The binder covered a patch of strands, loops and one short stretch of helix on a flavin reductase like domain-containing protein from Cytophagia. This surface mixed nonpolar side chains with charged ones and exposed backbone, and the binder was a helical miniprotein of 94 residues.

Target sequence: MARRLLKYKNYDIHSITTATPDGRRNANIAMWITQTAMGGKMLCVALDKTDYTLELVKESGILNVNLLAEEQTKLIARLGRKSGRDTDKFKNLACETDERGCPYLTEAVGYVQCQVTGSADSGDHEVVVCEVLKQTVLHPEKKVMTHHFLREKGLVRG

Starting binder: SKFKKLLEKIKKEVEELAKKGEISEKEAKIIKELLKRFAKGGEPKALQKIAEKLSKKARKAFEKLLKKAPPSNGVYQLIFIIKRADEEAEKKAS

A model of the two together, with the target as the first chain:
């Protein structure tokens, strides 16, 4: 059965992590991230308007884009289905903080340290425009988790 | 809240720097405005631009004050903002 065209695209799977000055923090699962400037100096991150992570990002103005590895499939349910509003998703999660106190996932392929420079309304998502401050490769030997990989493993529909 | 109380303590310490003559009263007002906007969830780039208006001496005095504060995300983020403002101001001074 033919699918709508955009369902044919493969997306890398990311976790967006952020922390506010008063210490609230969250992580989600996100697919719609892209480089938007030469040299990897800018990213756009599309976040659901109901996402607690977006709420915190709008308050903090900072985030890390964690490029997930194939062996991190358990994070899909852990970070993608639960709101972190009333619980700390980071308990017993392999993570550390950067110099801003912003979390990053130590078992990911790596992370991109970002600061927000603007945003745009995009219907049910907001597109957050980010300046890339630093790119860090943690595990170059690991394979990047993708949507097609998850579908192949039966972890997502379609 | 604990964060709000920390910011009030930092604000008072900034006032003391001005009383000692380590920063000007004008610079103390700029730092207090920065802290007020930071408490409301300001965009880091906008806060950085406010900090760029400070003299190099005032930025260093404020950074030193922040480094003595109890560790917290708020303090880390403020120090980061001040350091980036200092870097940007040095580029423009060349």
């Amino acid at each position: 059965m033919a699918r709508r065209l955009l369902k044919y695209k493969n997306y890398d799977i990311h976790s967006i992590t952020t922390a506010t000055p008063d210490g609230r923090r969250n992580a989600n699962i996100a697919m719609w991230i892209t480089q938007t400037a030469m040299g990897g100096k800018m990213l756009c991150v599309a976040l659901d308007k109901t996402d607690y992570t977006l709420e915190l990002v709008k308050e903090s103005g900072i985030l890390n884009v964690n490029l997930l590895a194939e062996e991190q499939t358990k994070l899909i349910a852990r970070l993608g289905r639960k709101s972190g509003r009333d619980t700390d998703k980071f308990k017993n999660l392999a993570c550390e903080t950067d110099e801003r106190g912003c979390p990053y996932l130590t078992e990911a392929v790596g992370y991109v340290q970002c600061q927000v420079t603007g945003s745009a309304d995009s219907g049910d998502h907001e597109v957050v425009v980010c300046e890339v401050l630093k790119q860090t490769v943690l595990h170059p030997e690991k394979k990047v988790m993708t949507h097609h990989f998850l579908r192949e493993k039966g972890l997502v529909r379609g | 809240s604990k964060f709000k109380k920390l910011l009030e303590k930092i604000k008072k310490e900034v006032e003391e720097l001005a009383k000692k003559g380590e920063i000007s009263e004008k610079e103390a007002k700029i730092i207090k405005e920065l802290l007020k906007r930071f408490a409301k969830g300001g965009e880091p780039k906008a806060l950085q631009k406010i900090a760029e208006k400070l003299s190099k001496k005032a930025r260093k005095a404020f950074e030193k004050l922040l480094k003595k504060a109890p560790p917290s995300n708020g303090v880390y983020q403020l120090i980061f903002i001040i350091k980036r403002a200092d870097e940007e101001a040095e580029k423009k001074a060349s």

All structures were computed, and every verdict on binding came from a prediction about the interface, with nothing measured. Each design added mutations to the best binder so far, the parent sequence, and was compared with it.

The mutation E43L replaced a binder loop glutamate that only grazed target V116, T117 and G118. This design scored above the starting binder and became the parent sequence. The leucine settled against target V116, probably because a nonpolar side chain can shield a valine from water without the cost of partly burying a charge.

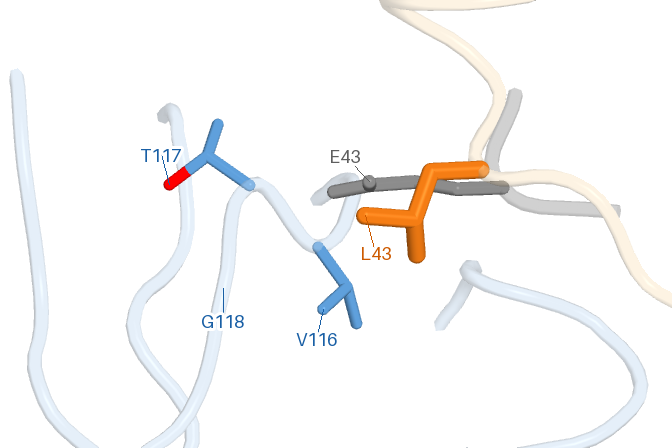
E43L beside target V116, T117 and G118, with the old side chain gray, the new one orange and the target's residues blue. The close-ups each come from a single predicted structure, whose polar contacts are dashed; the text goes by what most predictions agree on, which may be fewer bonds.

F3R+K45N changed two helices at once. Binder F3, in the first, had rested on target P21 and D22, while K45, in the third, had formed a salt bridge with target E131. The pair ranked far lower than the parent sequence, and the prediction could not place the binder with confidence. Losing the aromatic contact, the charge pair or both could have been responsible.

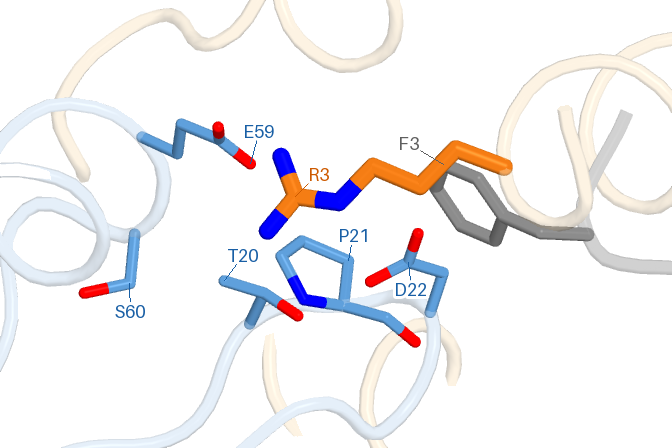
F3R, laid onto the earlier design's pose, with target T20, P21, D22, E59 and S60.

In P44H+N73L, the outgoing proline of the binder's third helix had lain against target G61 and Q115. The asparagine, in its fifth helix, had hydrogen-bonded to the backbone of target T20 and touched P21 and G101. The design scored far below the parent sequence, with no dependable binding arrangement. A leucine side chain cannot hydrogen-bond and histidine is bulkier than proline, but their effects could not be separated.

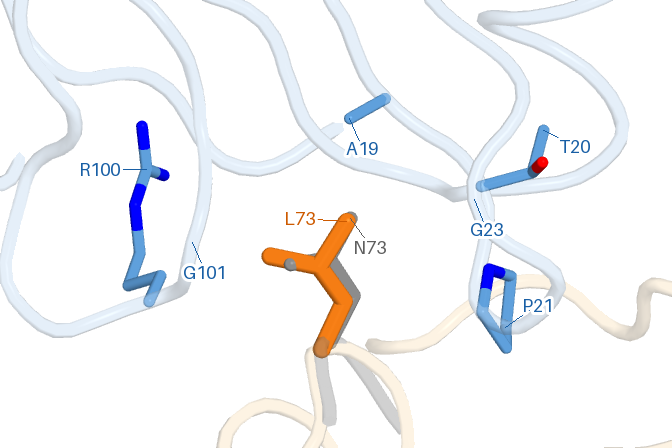
N73L among target A19, T20, P21, G23, R100 and G101.

F3N altered only the binder phenylalanine that covered target P21 and D22. It ranked lower than the parent sequence. The asparagine still met target P21 but lost D22, suggesting that a small polar group was a poor substitute for a broad aromatic face over this loop.

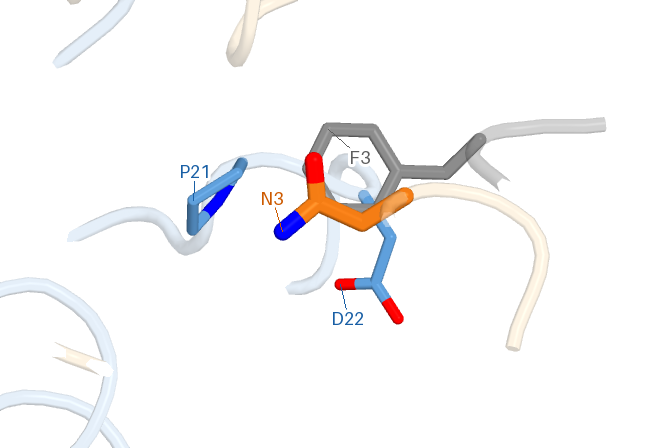
F3N next to target P21 and D22.

L43V shortened the binder leucine that leaned on target V116. The result scored below the parent sequence. Valine made only faint contact with target V116, so nonpolar character alone was apparently not enough, and the side chain also needed reach.

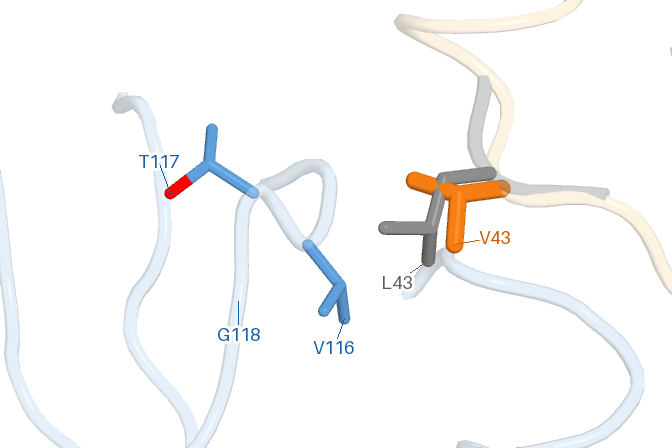
L43V with target V116, T117 and G118.

Both mutations in G74L+F80V lay in the binder's fifth helix. G74 had shared a backbone-to-backbone hydrogen bond with target P21, and F80 had spread across target E99, R100 and L133. Together they ranked far lower, and the modelled placement became uncertain. A side chain at 74 may have crowded the close backbone approach, and valine offered less surface at 80, though neither could be blamed individually.

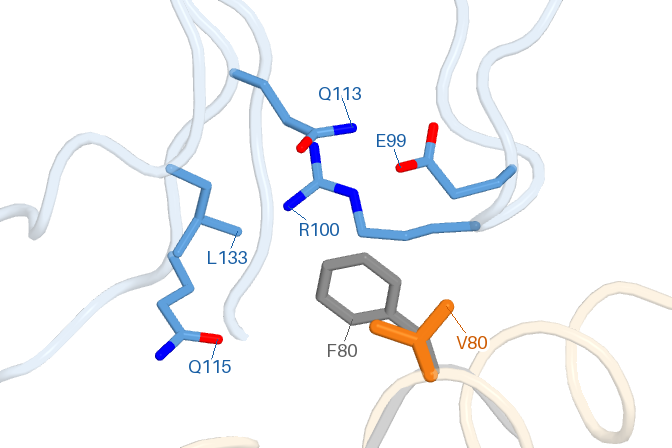
F80V, superimposed on the earlier design's pose, with target E99, R100, Q113, Q115 and L133.

R84Y exchanged the fifth-helix arginine that paired with target E131 for an aromatic residue. This design fell far below the parent sequence. The tyrosine lay against target L133, but the salt bridge was gone. The new nonpolar contact evidently did not make up for losing a positive charge beside the glutamate.

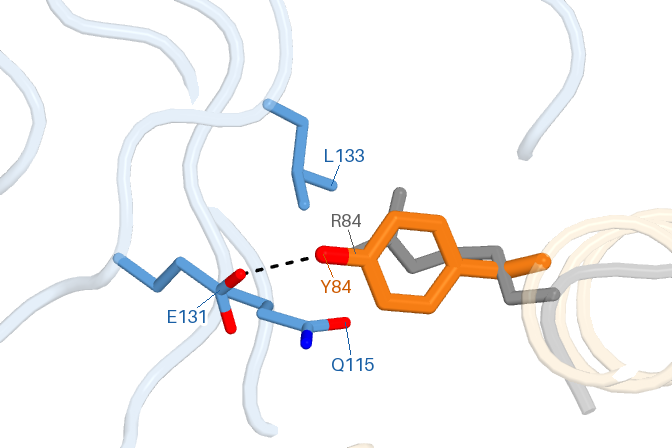
R84Y near target Q115, E131 and L133.

N73D kept the shape of the binder asparagine that bonded to the target T20 backbone, while giving it a negative charge. It scored far below the parent sequence, and no reliable complex emerged. Aspartate lacks the amide NH2, so a likely explanation was that the target backbone needed a hydrogen-bond donor here.

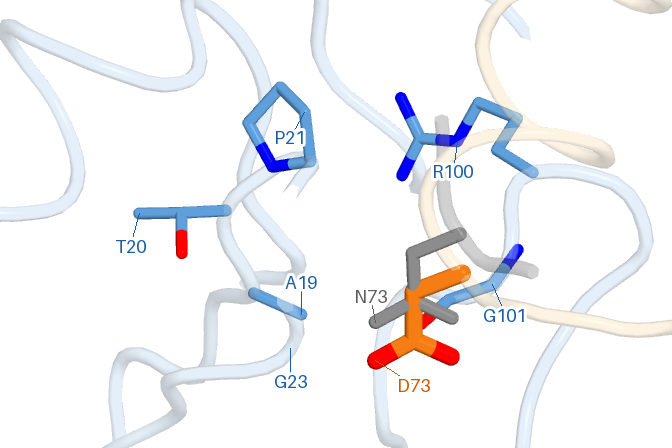
N73D surrounded by target A19, T20, P21, G23, R100 and G101.

N73S put a smaller, neutral polar residue in place of the same asparagine, between target T20, P21 and G101. The design ranked far lower. Serine only brushed the surrounding target residues and lost the hydrogen bond, although binder Y76 picked up a contact with target G101. A hydroxyl can donate, but this one was probably too short to reach. Taken with aspartate, it suggested that both length and donor chemistry mattered.

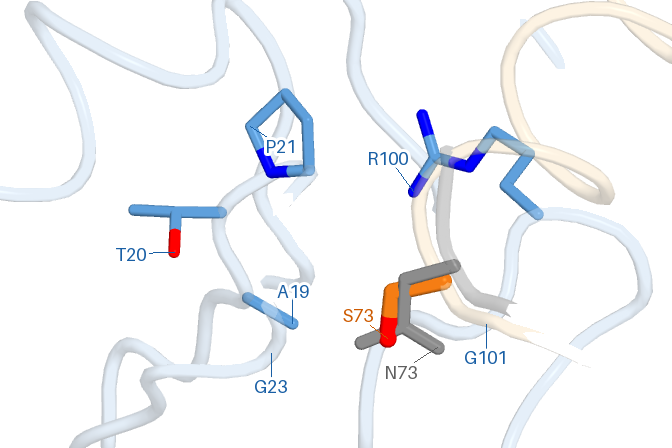
N73S in the setting of target A19, T20, P21, G23, R100 and G101.

With F80S, the binder gave up the ring that covered target E99, R100 and L133. The design scored below the parent sequence. Serine just skimmed target R100, and binder R84 came to lie against target L133. The phenylalanine had probably been useful for covering that leucine and the aliphatic stems of the two charged residues.

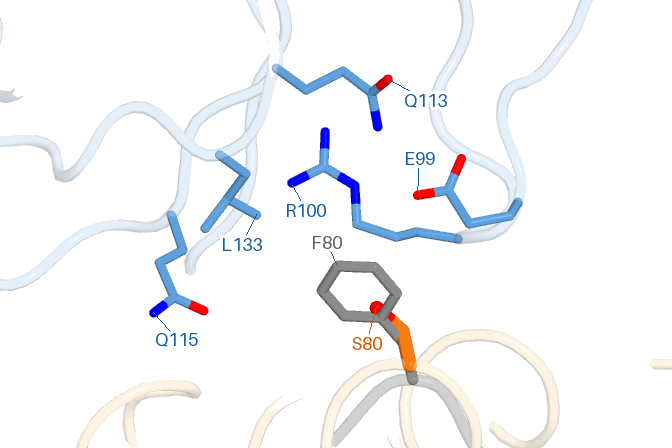
F80S facing target E99, R100, Q113, Q115 and L133.

A69Q+Q77M combined a binder loop position that had no lasting target contact with one in the fifth helix. There Q77 had hydrogen-bonded to the backbone of target A19 and touched I62 and R100. The pair ranked higher and became the new parent sequence. Q69 also made no lasting contact, while M77 gave up the hydrogen bond and nestled among target P21, S60, I62 and R100. A flexible nonpolar chain plausibly suited the proline and isoleucine there, but neither mutation was tested alone, so the gain belonged to the pair.

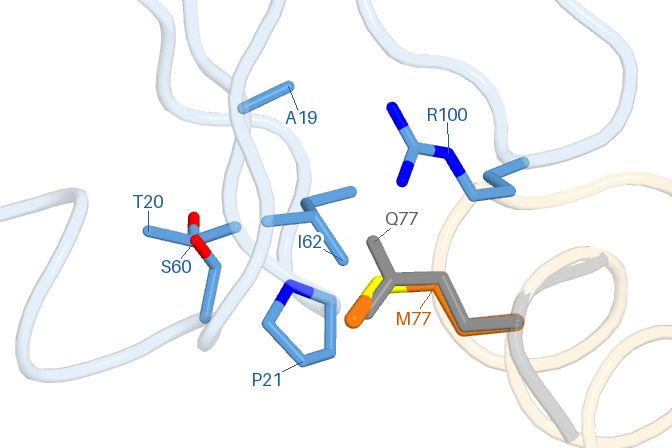
Q77M amid target A19, T20, P21, S60, I62 and R100.

Y76S removed a fifth-helix ring that rested on target R100. The design ranked about level with the parent sequence, which was retained. Serine still touched target R100, and binder M77 traded its contact with target S60 for T20. The ring therefore seemed to contribute little to predicted binding.

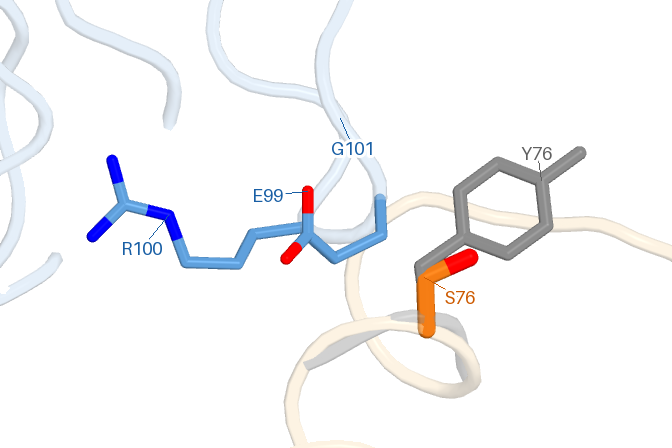
Y76S alongside target E99, R100 and G101.

G41P replaced a binder loop glycine that came only lightly against target K58 and E59. It scored above the parent sequence and was carried forward. The proline pressed against target E59, and binder M77 again shifted from target S60 to T20. That shift had also accompanied Y76S without benefit, so the likelier causes were the new contact or a stiffer loop.

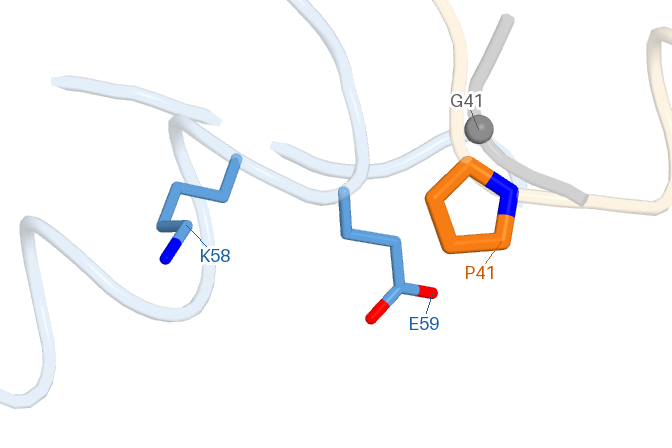
G41P opposite target K58 and E59.

F3I+L43A made two nonpolar binder residues smaller. F3 had covered target P21 and D22, and L43 by now reached both target V116 and T117. The design ranked far lower than the parent sequence. Isoleucine kept only target P21, alanine scarcely met V116, and binder P41 lost its contact with target E59. These losses echoed F3N and L43V, although the share of each mutation was unknown.

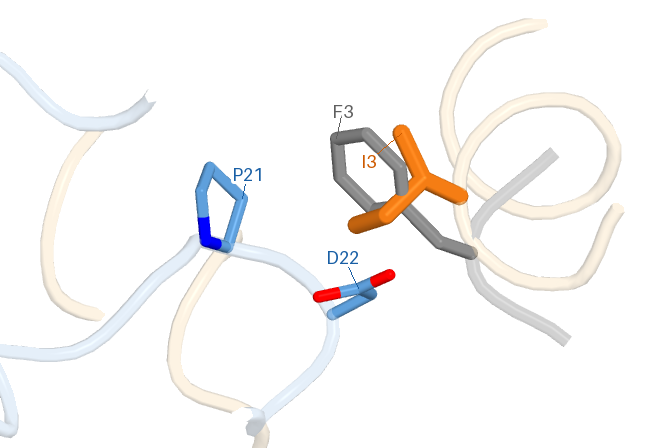
F3I at target P21 and D22.

L43M+R84W replaced the binder leucine on target V116 and T117 and the arginine paired with target E131. It scored far below the parent sequence. Methionine hardly touched target V116, and tryptophan lay on Q115 with no salt bridge. Binder P44 also lost target Q115, and binder M77 lost target I62 and R100. The result fitted the earlier cost of an aromatic residue at 84, but methionine may have contributed too.

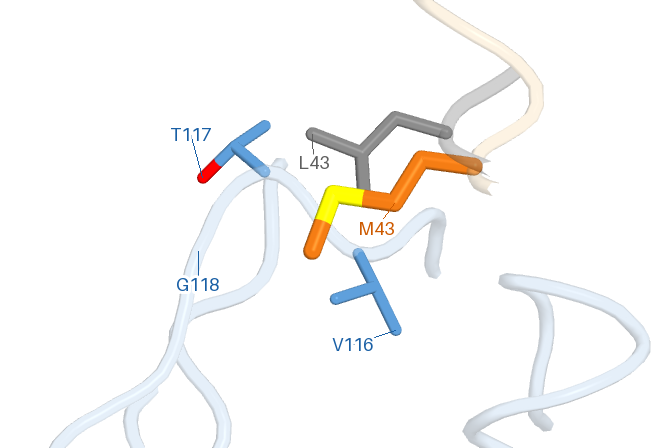
L43M close to target V116, T117 and G118.

The best design overall was the one that introduced G41P, carrying G41P+E43L+A69Q+Q77M relative to the start. It ranked far higher than the starting binder, and its predicted interface was a confident one.

Final binder: SKFKKLLEKIKKEVEELAKKGEISEKEAKIIKELLKRFAKPGLPKALQKIAEKLSKKARKAFEKLLKKQPPSNGVYMLIFIIKRADEEAEKKAS

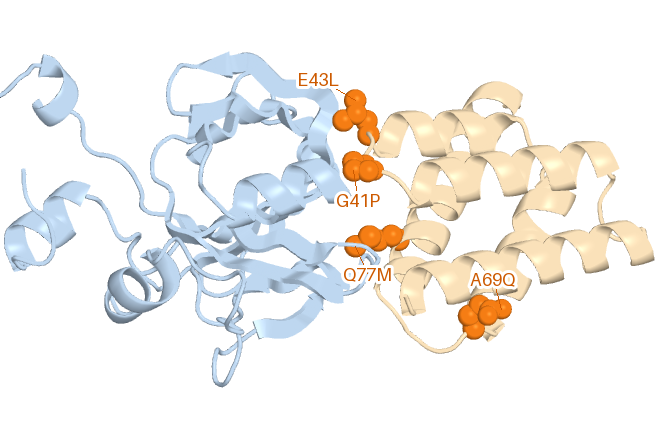
The whole final complex, with the target pale blue, the binder pale orange and the side chains that differ from the start as orange spheres.

The predictions favored a binder that enclosed the target's P21 loop, using F3, F38, N73, G74 and M77. Position 73 called for asparagine, whose amide reached the target T20 backbone, and both aspartate and serine were very costly there. Phenylalanine was preferred at 3, and also at 80, over target E99, R100 and L133. Methionine at 77, against target P21 and I62, was favored in combination with Q69. Along the neighboring edge, the predictions preferred leucine at 43 on target V116 and T117, and proline at 41 on target E59.

Target E131 was best met by positive charge, supplied by binder R84 and K45. K45, P44 and G74 were only changed in pairs, and F38 never, so their individual importance remained open, while position 76 tolerated a small residue. The changes to avoid, on these predictions, were shrinking the side chains at 3, 43 or 80, disturbing the hydrogen bond at 73, and trading the salt bridge at 84 for aromatic bulk.